The target is a tail fiber protein from Ficleduovirus, or possibly one domain of it. The site is a patch of strands and loops, addressed here by a 66-residue minibinder. All structures and binding effects described are computed, not measured.

Target sequence: MNTFGINATQRSATNNQSTVDYSVESLFLFGNRYQTATFKNNTGAKATFKSGFLVLRDTTTPANVIPAIAGETLANVIGVLKLNNEATLVNNGATLANYCISGDIDVNLLQLPDTVTLDTVVGTTGKCLRDFLTDLGFVLKNVTENSNFDN

Starting binder sequence: SHYADLRSPEVQALIMRIFRELLGGRATEEKADRFLRFIKGYKFEKEDLEEALRQNAQVFIQMHLN

Predicted structure:
């Protein structure tokens, strides 16, 4: 949730900085930090990726990050994929990409693996994914009318 | 399905063509050989080969040659 009152108070000094965040991506809301890596599709099939996929370090080729998929442990997730445009990658195809390592994110735009929710327990950590991501440094928000669907 | 043989002359020629498209006159066999080492052990299906090589070559160029 954006803190509208705080943003209104700060706009006399910081307003121009905040408008760039919203015009580029609605998933990454505020205070986001990024790293760059080779993002490799190691899923076994051609696939299309967009911002919001969870990524982990490829421990075999540590220069690469790979998508979290069913069967991967969520405990190895290091961040959230950021792409300027969707990328369609063949198996073992790659693209240079950013991944977000912290900051405010809209949980409704995450691209979670099949059967994974924010309540899914992450490996042997004893934490649900919500708390796991919070411990990494994310602030999980519901930003829009459509993100408020627990009615 | 069936993986491409990255050592074959046909694949090496394809890599040089891709490098000429991406780098123009700065494409060299030395750069293509470095790229082959960069993708050593990669398994590309034959039907995806050119697209896989192009995707990986763009990353290699951005990370290691620019």
């Amino acid at each position: 949730m954006n803190t509208f009152g705080i943003n209104a108070t700060q706009r006399s000094a910081t307003n121009n900085q905040s408008t760039v965040d919203y015009s580029v991506e609605s998933l990454f809301l505020f205070g986001n930090r990024y790293q760059t890596a080779t993002f490799k599709n190691n899923t076994g099939a051609k696939a299309t990726f967009k911002s919001g996929f969870l990524v982990l370090r490829d421990t075999t080729t540590p220069a690469n990050v790979i998508p979290a998929i069913a069967g991967e442990t969520l405990a190895n997730v290091i961040g959230v994929l950021k792409l300027n445009n969707e990328a369609t990658l063949v198996n073992n195809g790659a693209t240079l990409a950013n991944y977000c390592i912290s900051g405010d994110i809209d949980v409704n735009l995450l691209q979670l693996p099949d059967t994974v929710t924010l309540d899914t327990v992450v490996g042997t950590t004893g934490k649900c994914l919500r708390d796991f991501l919070t411990d990494l440094g994310f602030v999980l928000k519901n930003v829009t009318e459509n993100s408020n669907f627990d009615n | 399905s069936h993986y491409a043989d990255l050592r074959s002359p046909e694949v090496q020629a394809l890599i040089m063509r891709i490098f000429r498209e991406l780098l123009g006159g700065r494409a060299t066999e030395e750069k293509a050989d470095r790229f082959l080492r960069f993708i050593k052990g990669y398994k590309f299906e034959k039907e995806d080969l050119e697209e896989a090589l192009r995707q990986n070559a763009q990353v290699f160029i951005q990370m290691h040659l620019n």

The site centers on target residues T88 to L96, with T38 and K40 on another strand and T61 and N64 in a loop. The binder meets it with helix 3 and the preceding loop. Each step mutates the running best, initially the starting design, and is compared with it. Mutations always refer to the binder.

Step 1 combines E51D and Q55M in helix 3. E51 forms a salt bridge with target K46 and rests on V90, while Q55 hydrogen-bonds to the target backbone at T88 and V90 and lies against L89. Predicted binding is weaker, and both mutations are dropped. No reliable pose emerges. Methionine cannot replace the amide's hydrogen bonds and aspartate has less reach, so either may be responsible.

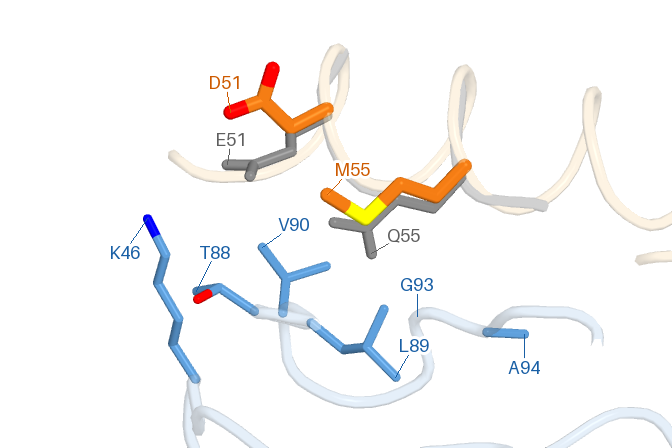
E51D and Q55M overlaid on the earlier pose near target K46, T88 and V90, with old side chains gray, new ones orange and target residues blue. In every panel, a dashed line is a polar contact in that particular model; only those that persist from model to model count as bonds in the text.

Step 2 makes A52F and V59N, also in helix 3. A52 grazes target V90, and V59 sits against T38, A94 and T95. The variant is a poorer predicted binder and is set aside. Its placement is uncertain; the ring may crowd the interface, or asparagine may be too polar for the contact valine makes.

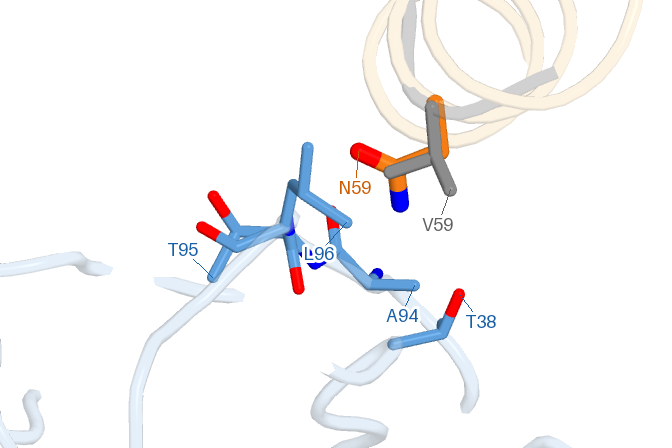
V59N overlaid on the earlier pose near target T38, A94 and T95.

In step 3, Y42Q replaces a loop tyrosine that leans on target K40. Predicted binding is improved, and the variant becomes the running best. Q42 hydrogen-bonds to K40, suggesting that an amide acceptor suits this lysine better than ring packing does.

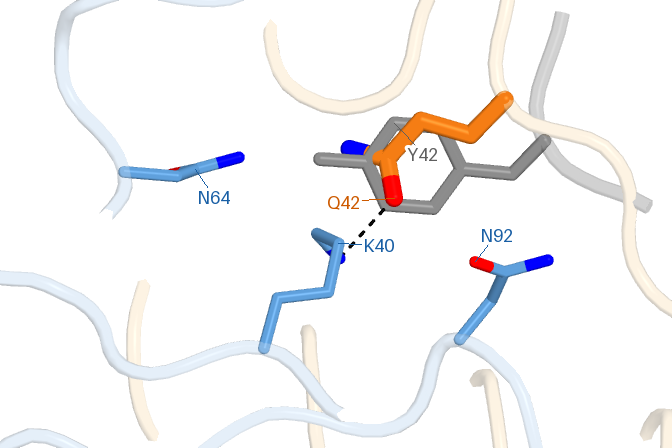
Y42Q beside target K40, N64 and N92.

Step 4 introduces E51L, V59A and M63I. E51 contacts target K46 and V90, V59 covers T38, A94 and T95, and M63 touches L96. Predicted affinity is much lower, so none is kept. The binder has no dependable pose. Loss of the salt bridge, reduced packing by alanine and a β-branched isoleucine in the helix are all plausible causes.

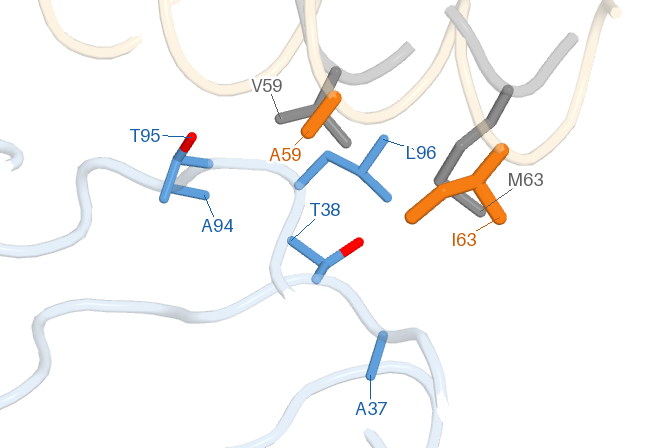
V59A and M63I near target T38, A94, T95 and L96.

Step 5 is Q55R alone, at the glutamine that bonds to the backbone of target T88 and V90 and lies against L89 and G93. It is predicted to destabilize the complex severely and is discarded. The model cannot place the binder with confidence. Glutamine both donates and accepts hydrogen bonds, as an exposed backbone edge invites, whereas the longer, charged arginine only donates, which probably explains the loss.

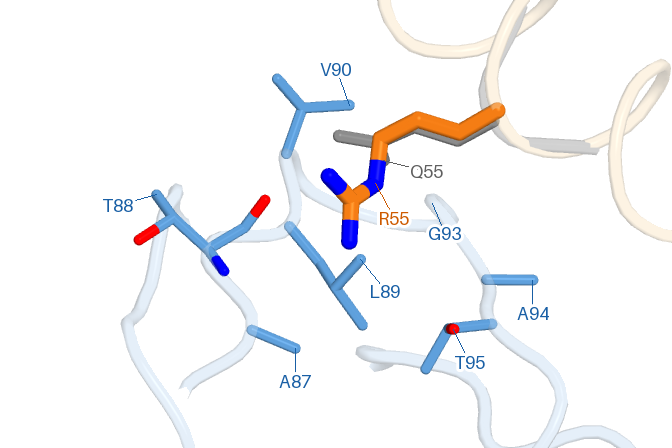
Q55R overlaid on the earlier pose near target T88, L89, V90 and G93.

Step 6 pairs D48L with N56M. Loop residue D48 rests on target V90, and N56 in helix 3 hydrogen-bonds to K40 and the backbone of N92. Predicted binding is far weaker, and the running best stands. The binding mode is unresolved. Methionine gives up the asparagine's hydrogen bonds, though losing an aspartate that may cap helix 3 could also matter.

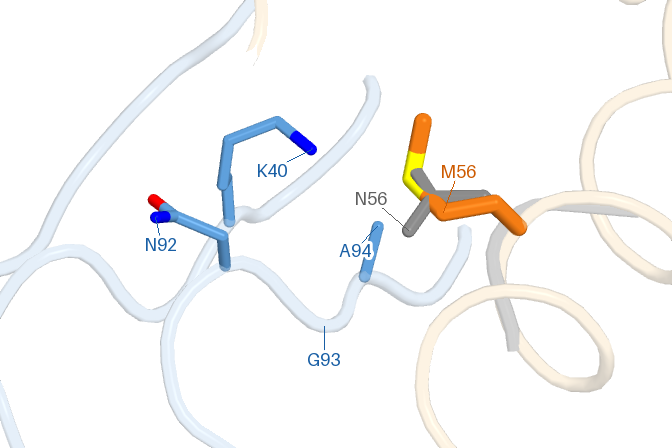
N56M overlaid on the earlier pose near target K40 and N92.

In step 7, E51Q and Q55L alter the salt bridge to target K46 and the hydrogen bonds to the T88 and V90 backbone. This is a much poorer predicted binder and is not retained. No trustworthy pose is found. E51Q removes a charge, but the result also fits step 5, since leucine likewise cannot reproduce the glutamine's bonding.

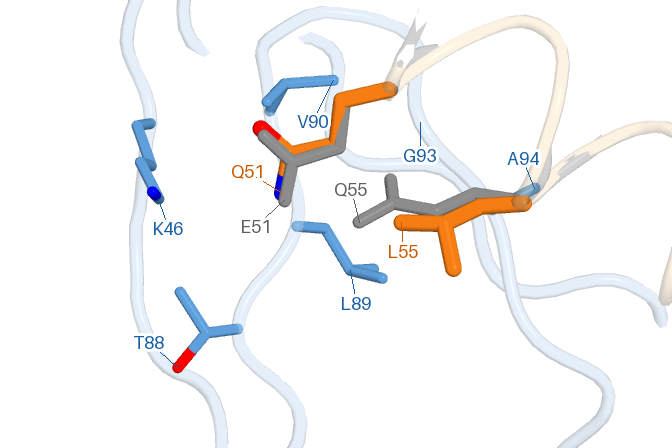
E51Q and Q55L overlaid on the earlier pose near target K46, T88 and V90.

Step 8 makes L36R in helix 2, where the leucine has no lasting target contact, and Q62L in helix 3, where the glutamine touches target L96. Predicted affinity is higher, and both are carried forward. L62 packs against L96, while R36 stays off the target. A leucine pair may give a better hydrophobic match, but an indirect contribution from R36 cannot be excluded.

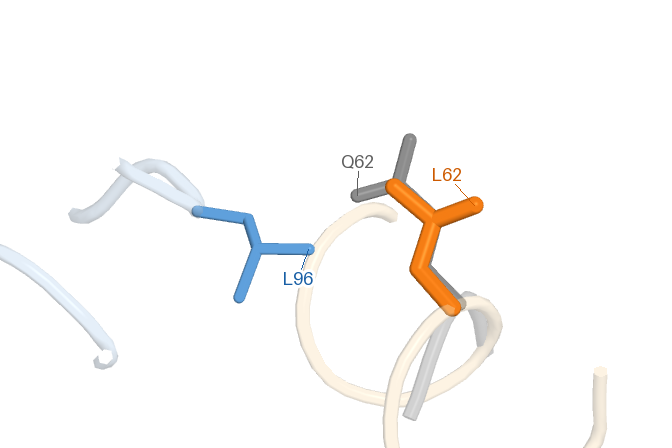
Q62L beside target L96.

Step 9 tries V59L and M63I, at the valine against target T38, A94 and T95 and the methionine against L96. Predicted binding is greatly reduced, and the pair is dropped. The pose is again uncertain. Although both residues remain hydrophobic, leucine may be too large at 59, or isoleucine the wrong shape at 63.

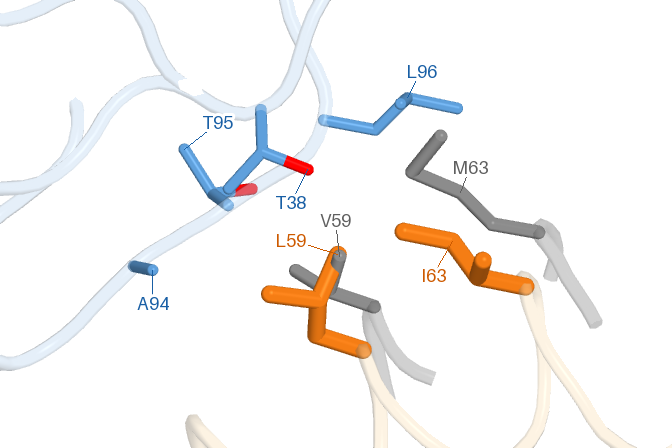
V59L and M63I near target T38, A94, T95 and L96.

Step 10 combines G41K, at a helix 2 glycine without steady target contact, and M63L, at the methionine touching target L96. Together they are predicted to stabilize the complex, giving a new running best. L63 keeps the L96 contact, and K41 gains no persistent partner. Leucine may pack with less loss of flexibility, or replacing glycine may steady helix 2; the effects are not separated.

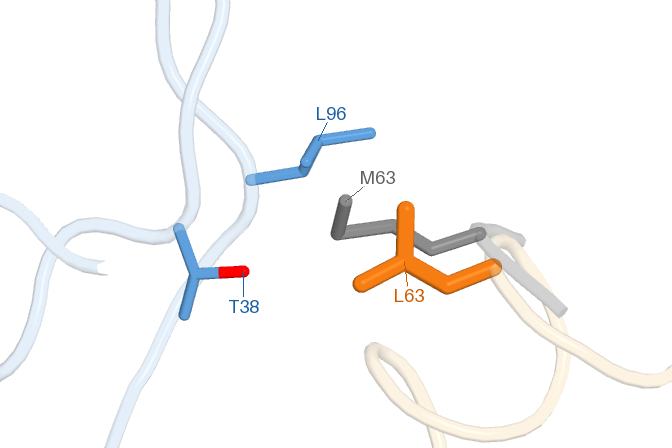
M63L near target T38 and L96.

Step 11 makes K46D in the binder's loop and L49E in helix 3; neither original residue consistently touches the target. Predicted binding is much weaker, and neither mutation is kept. The new residues also stay off the target, but the pose shifts, and hydrogen bonds from Q42 to target K40 and from the K43 backbone to target N92 disappear. The added negative charge or the missing leucine may disturb how the binder holds its loop.

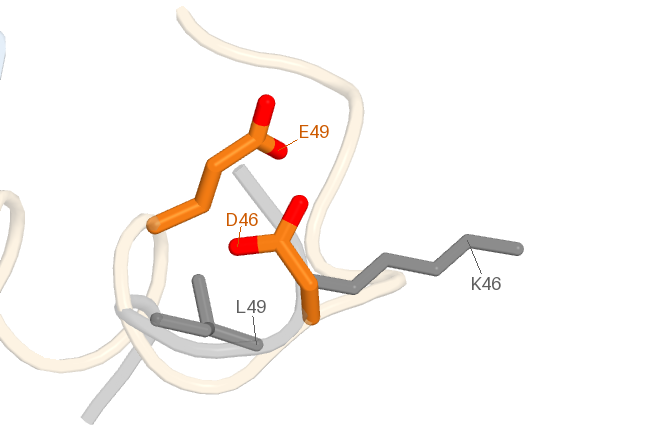
K46D and L49E, with no target residue close enough to be drawn.

Step 12 introduces Q42W, E51I and N56S. Q42 hydrogen-bonds to target K40, E51 rests on V90, and N56 bonds to the N92 backbone. Predicted affinity is far lower, leaving the running best in place. No credible pose results. Tryptophan cannot accept a hydrogen bond from lysine and serine may fall short of N92, but the three mutations cannot be ranked.

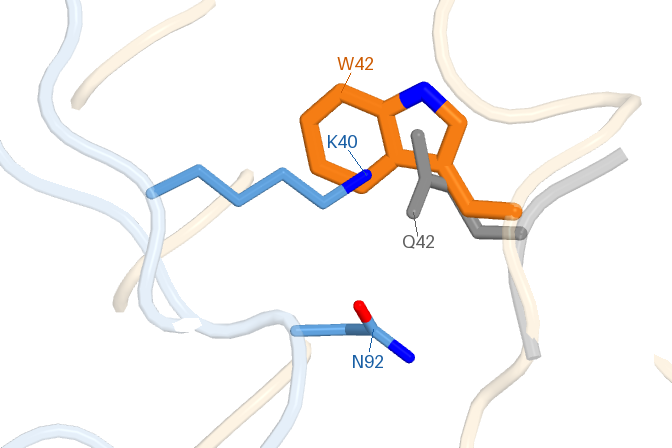
Q42W overlaid on the earlier pose near target K40 and N92.

Step 13 makes F44N and E45S in the loop and A52M in helix 3. F44 lies on target N92, E45 brushes target G44 and N91, and A52 grazes V90. The variant is a better predicted binder and becomes the running best. The N44 backbone now hydrogen-bonds to N92, while that of K43 no longer does. S45 bonds to the N91 backbone, M52 packs against V90 and N92, and Q42 gains a bond to target N64. Smaller polar residues may let the loop fit this polar stretch more closely.

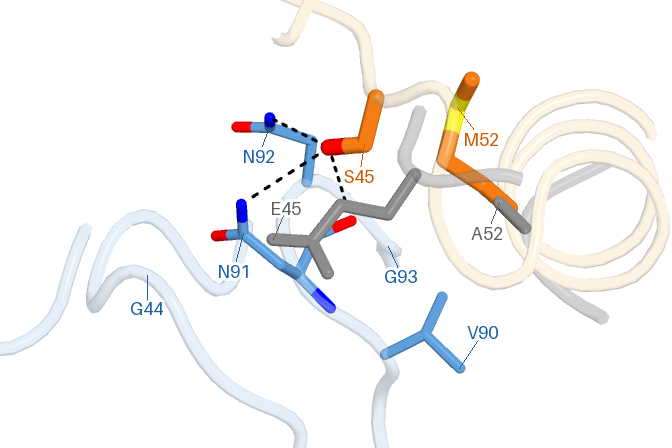
A52M and E45S near target G44, V90, N91 and N92.

Step 14, M52A, removes the methionine lying against target V90 and N92. Predicted binding is essentially unchanged, and the running best keeps M52. Alanine only skims target V90 through G93. The extra packing thus seems to add little, which points to the loop mutations as the source of the gain in step 13.

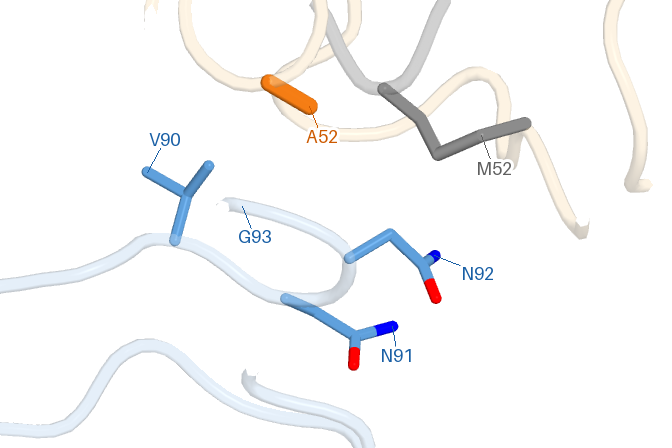
M52A near target V90, N91, N92 and G93.

Step 15 pairs N44F with L49E. N44 bonds to target N92 through its backbone, and L49 has no regular target contact. The pair is predicted to destabilize the complex strongly and is discarded. F44 only brushes N92, E49 stays off the target, and L62 regains an L96 contact absent from the running best. The lost hydrogen bond may contribute, but L49E also featured in step 11.

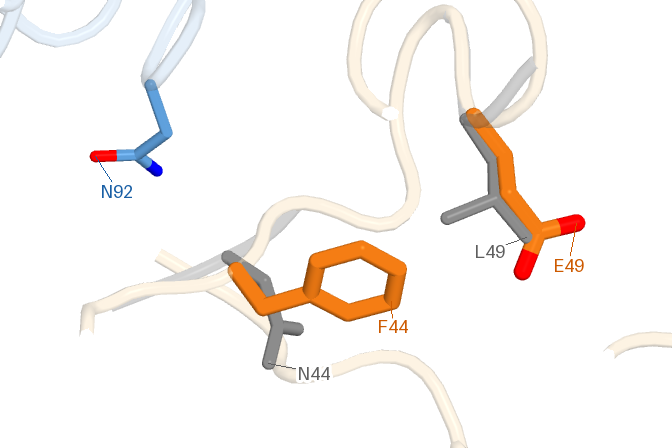
N44F and L49E, with target N92.

Step 16 combines L49E, at that same noncontacting leucine, with M52A, at the methionine on target V90 and N92. Predicted binding is reduced, and the variant is dropped. A52 grazes V90 and N91, and the loop contacts rearrange. Q42 loses its bonds to target K40 and N64 and leans on N92, the K43 backbone bonds to N92, and binder K40 bonds to target T61. Because M52A alone is neutral, L49E is the likely cause, perhaps by removing internal packing that positions the loop.

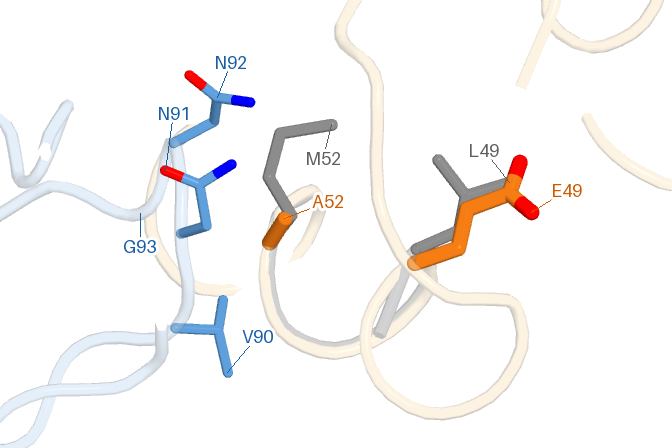
L49E and M52A, with target V90, N91, N92 and G93.

Step 17 makes L6F near the N-terminus, F19L in helix 1, and M52A. Of the original residues, only M52 steadily touches the target, at V90 and N92. Predicted binding is far weaker, and the mutations are not kept. F6 and L19 remain off the interface, and A52 skims target V90 through G93. Q42 loses its bond to N64, while the K43 backbone bonds to N92 and L62 touches L96. These contacts do not explain so large a loss; given step 14, L6F or F19L may disturb the binder's own packing.

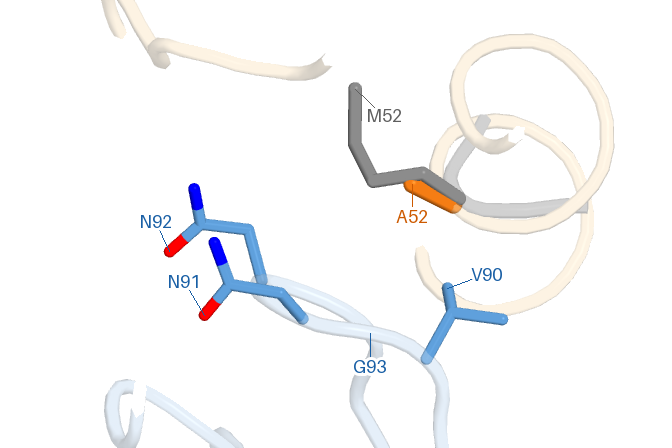
M52A near target V90, N91, N92 and G93.

The best design overall comes from step 13 and carries L36R, G41K, Y42Q, F44N, E45S, A52M, Q62L and M63L. Its predicted binding is much stronger than that of the starting design, and its interface is modelled with confidence.

Final binder sequence: SHYADLRSPEVQALIMRIFRELLGGRATEEKADRFRRFIKKQKNSKEDLEEMLRQNAQVFILLHLN

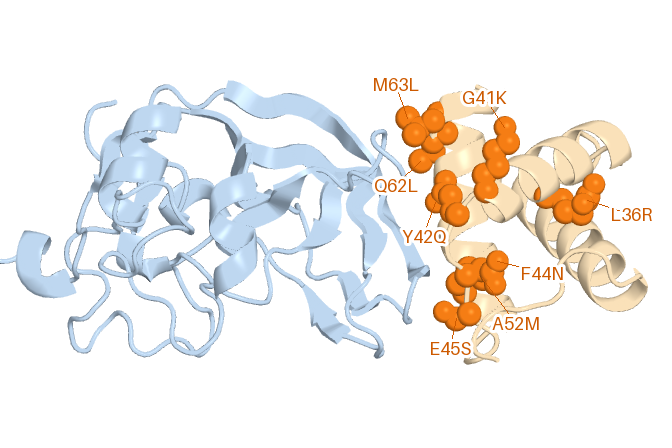
The final complex, with the target pale blue, the binder pale orange and side chains that differ from the start as orange spheres.

Against this target, the predictions favor polar side chains that pair with exposed backbone: glutamine at binder position 55 for target T88 and V90, and asparagine at 56 for N92. In the loop, they favor glutamine at 42 for target K40 and N64, and small polar residues at 44 and 45 beside N92 and N91. Hydrophobic packing completes the interface, with valine at 59 against target T38, A94 and T95 and leucine at 63 against L96. Leucine at 62 also belongs to an improving pair, though its contact does not persist. D48 and E51 rest on target V90, and position 52 accepts either methionine or alanine.

The predictions disfavor arginine at 55 and glutamate at 49, even though the latter position makes no steady target contact. Nonpolar residues at 55 or 56, isoleucine at 63, any tested replacement of D48, E51 or V59, and L6F with F19L also accompany weaker predicted binding, but only in combinations, so their individual costs remain uncertain.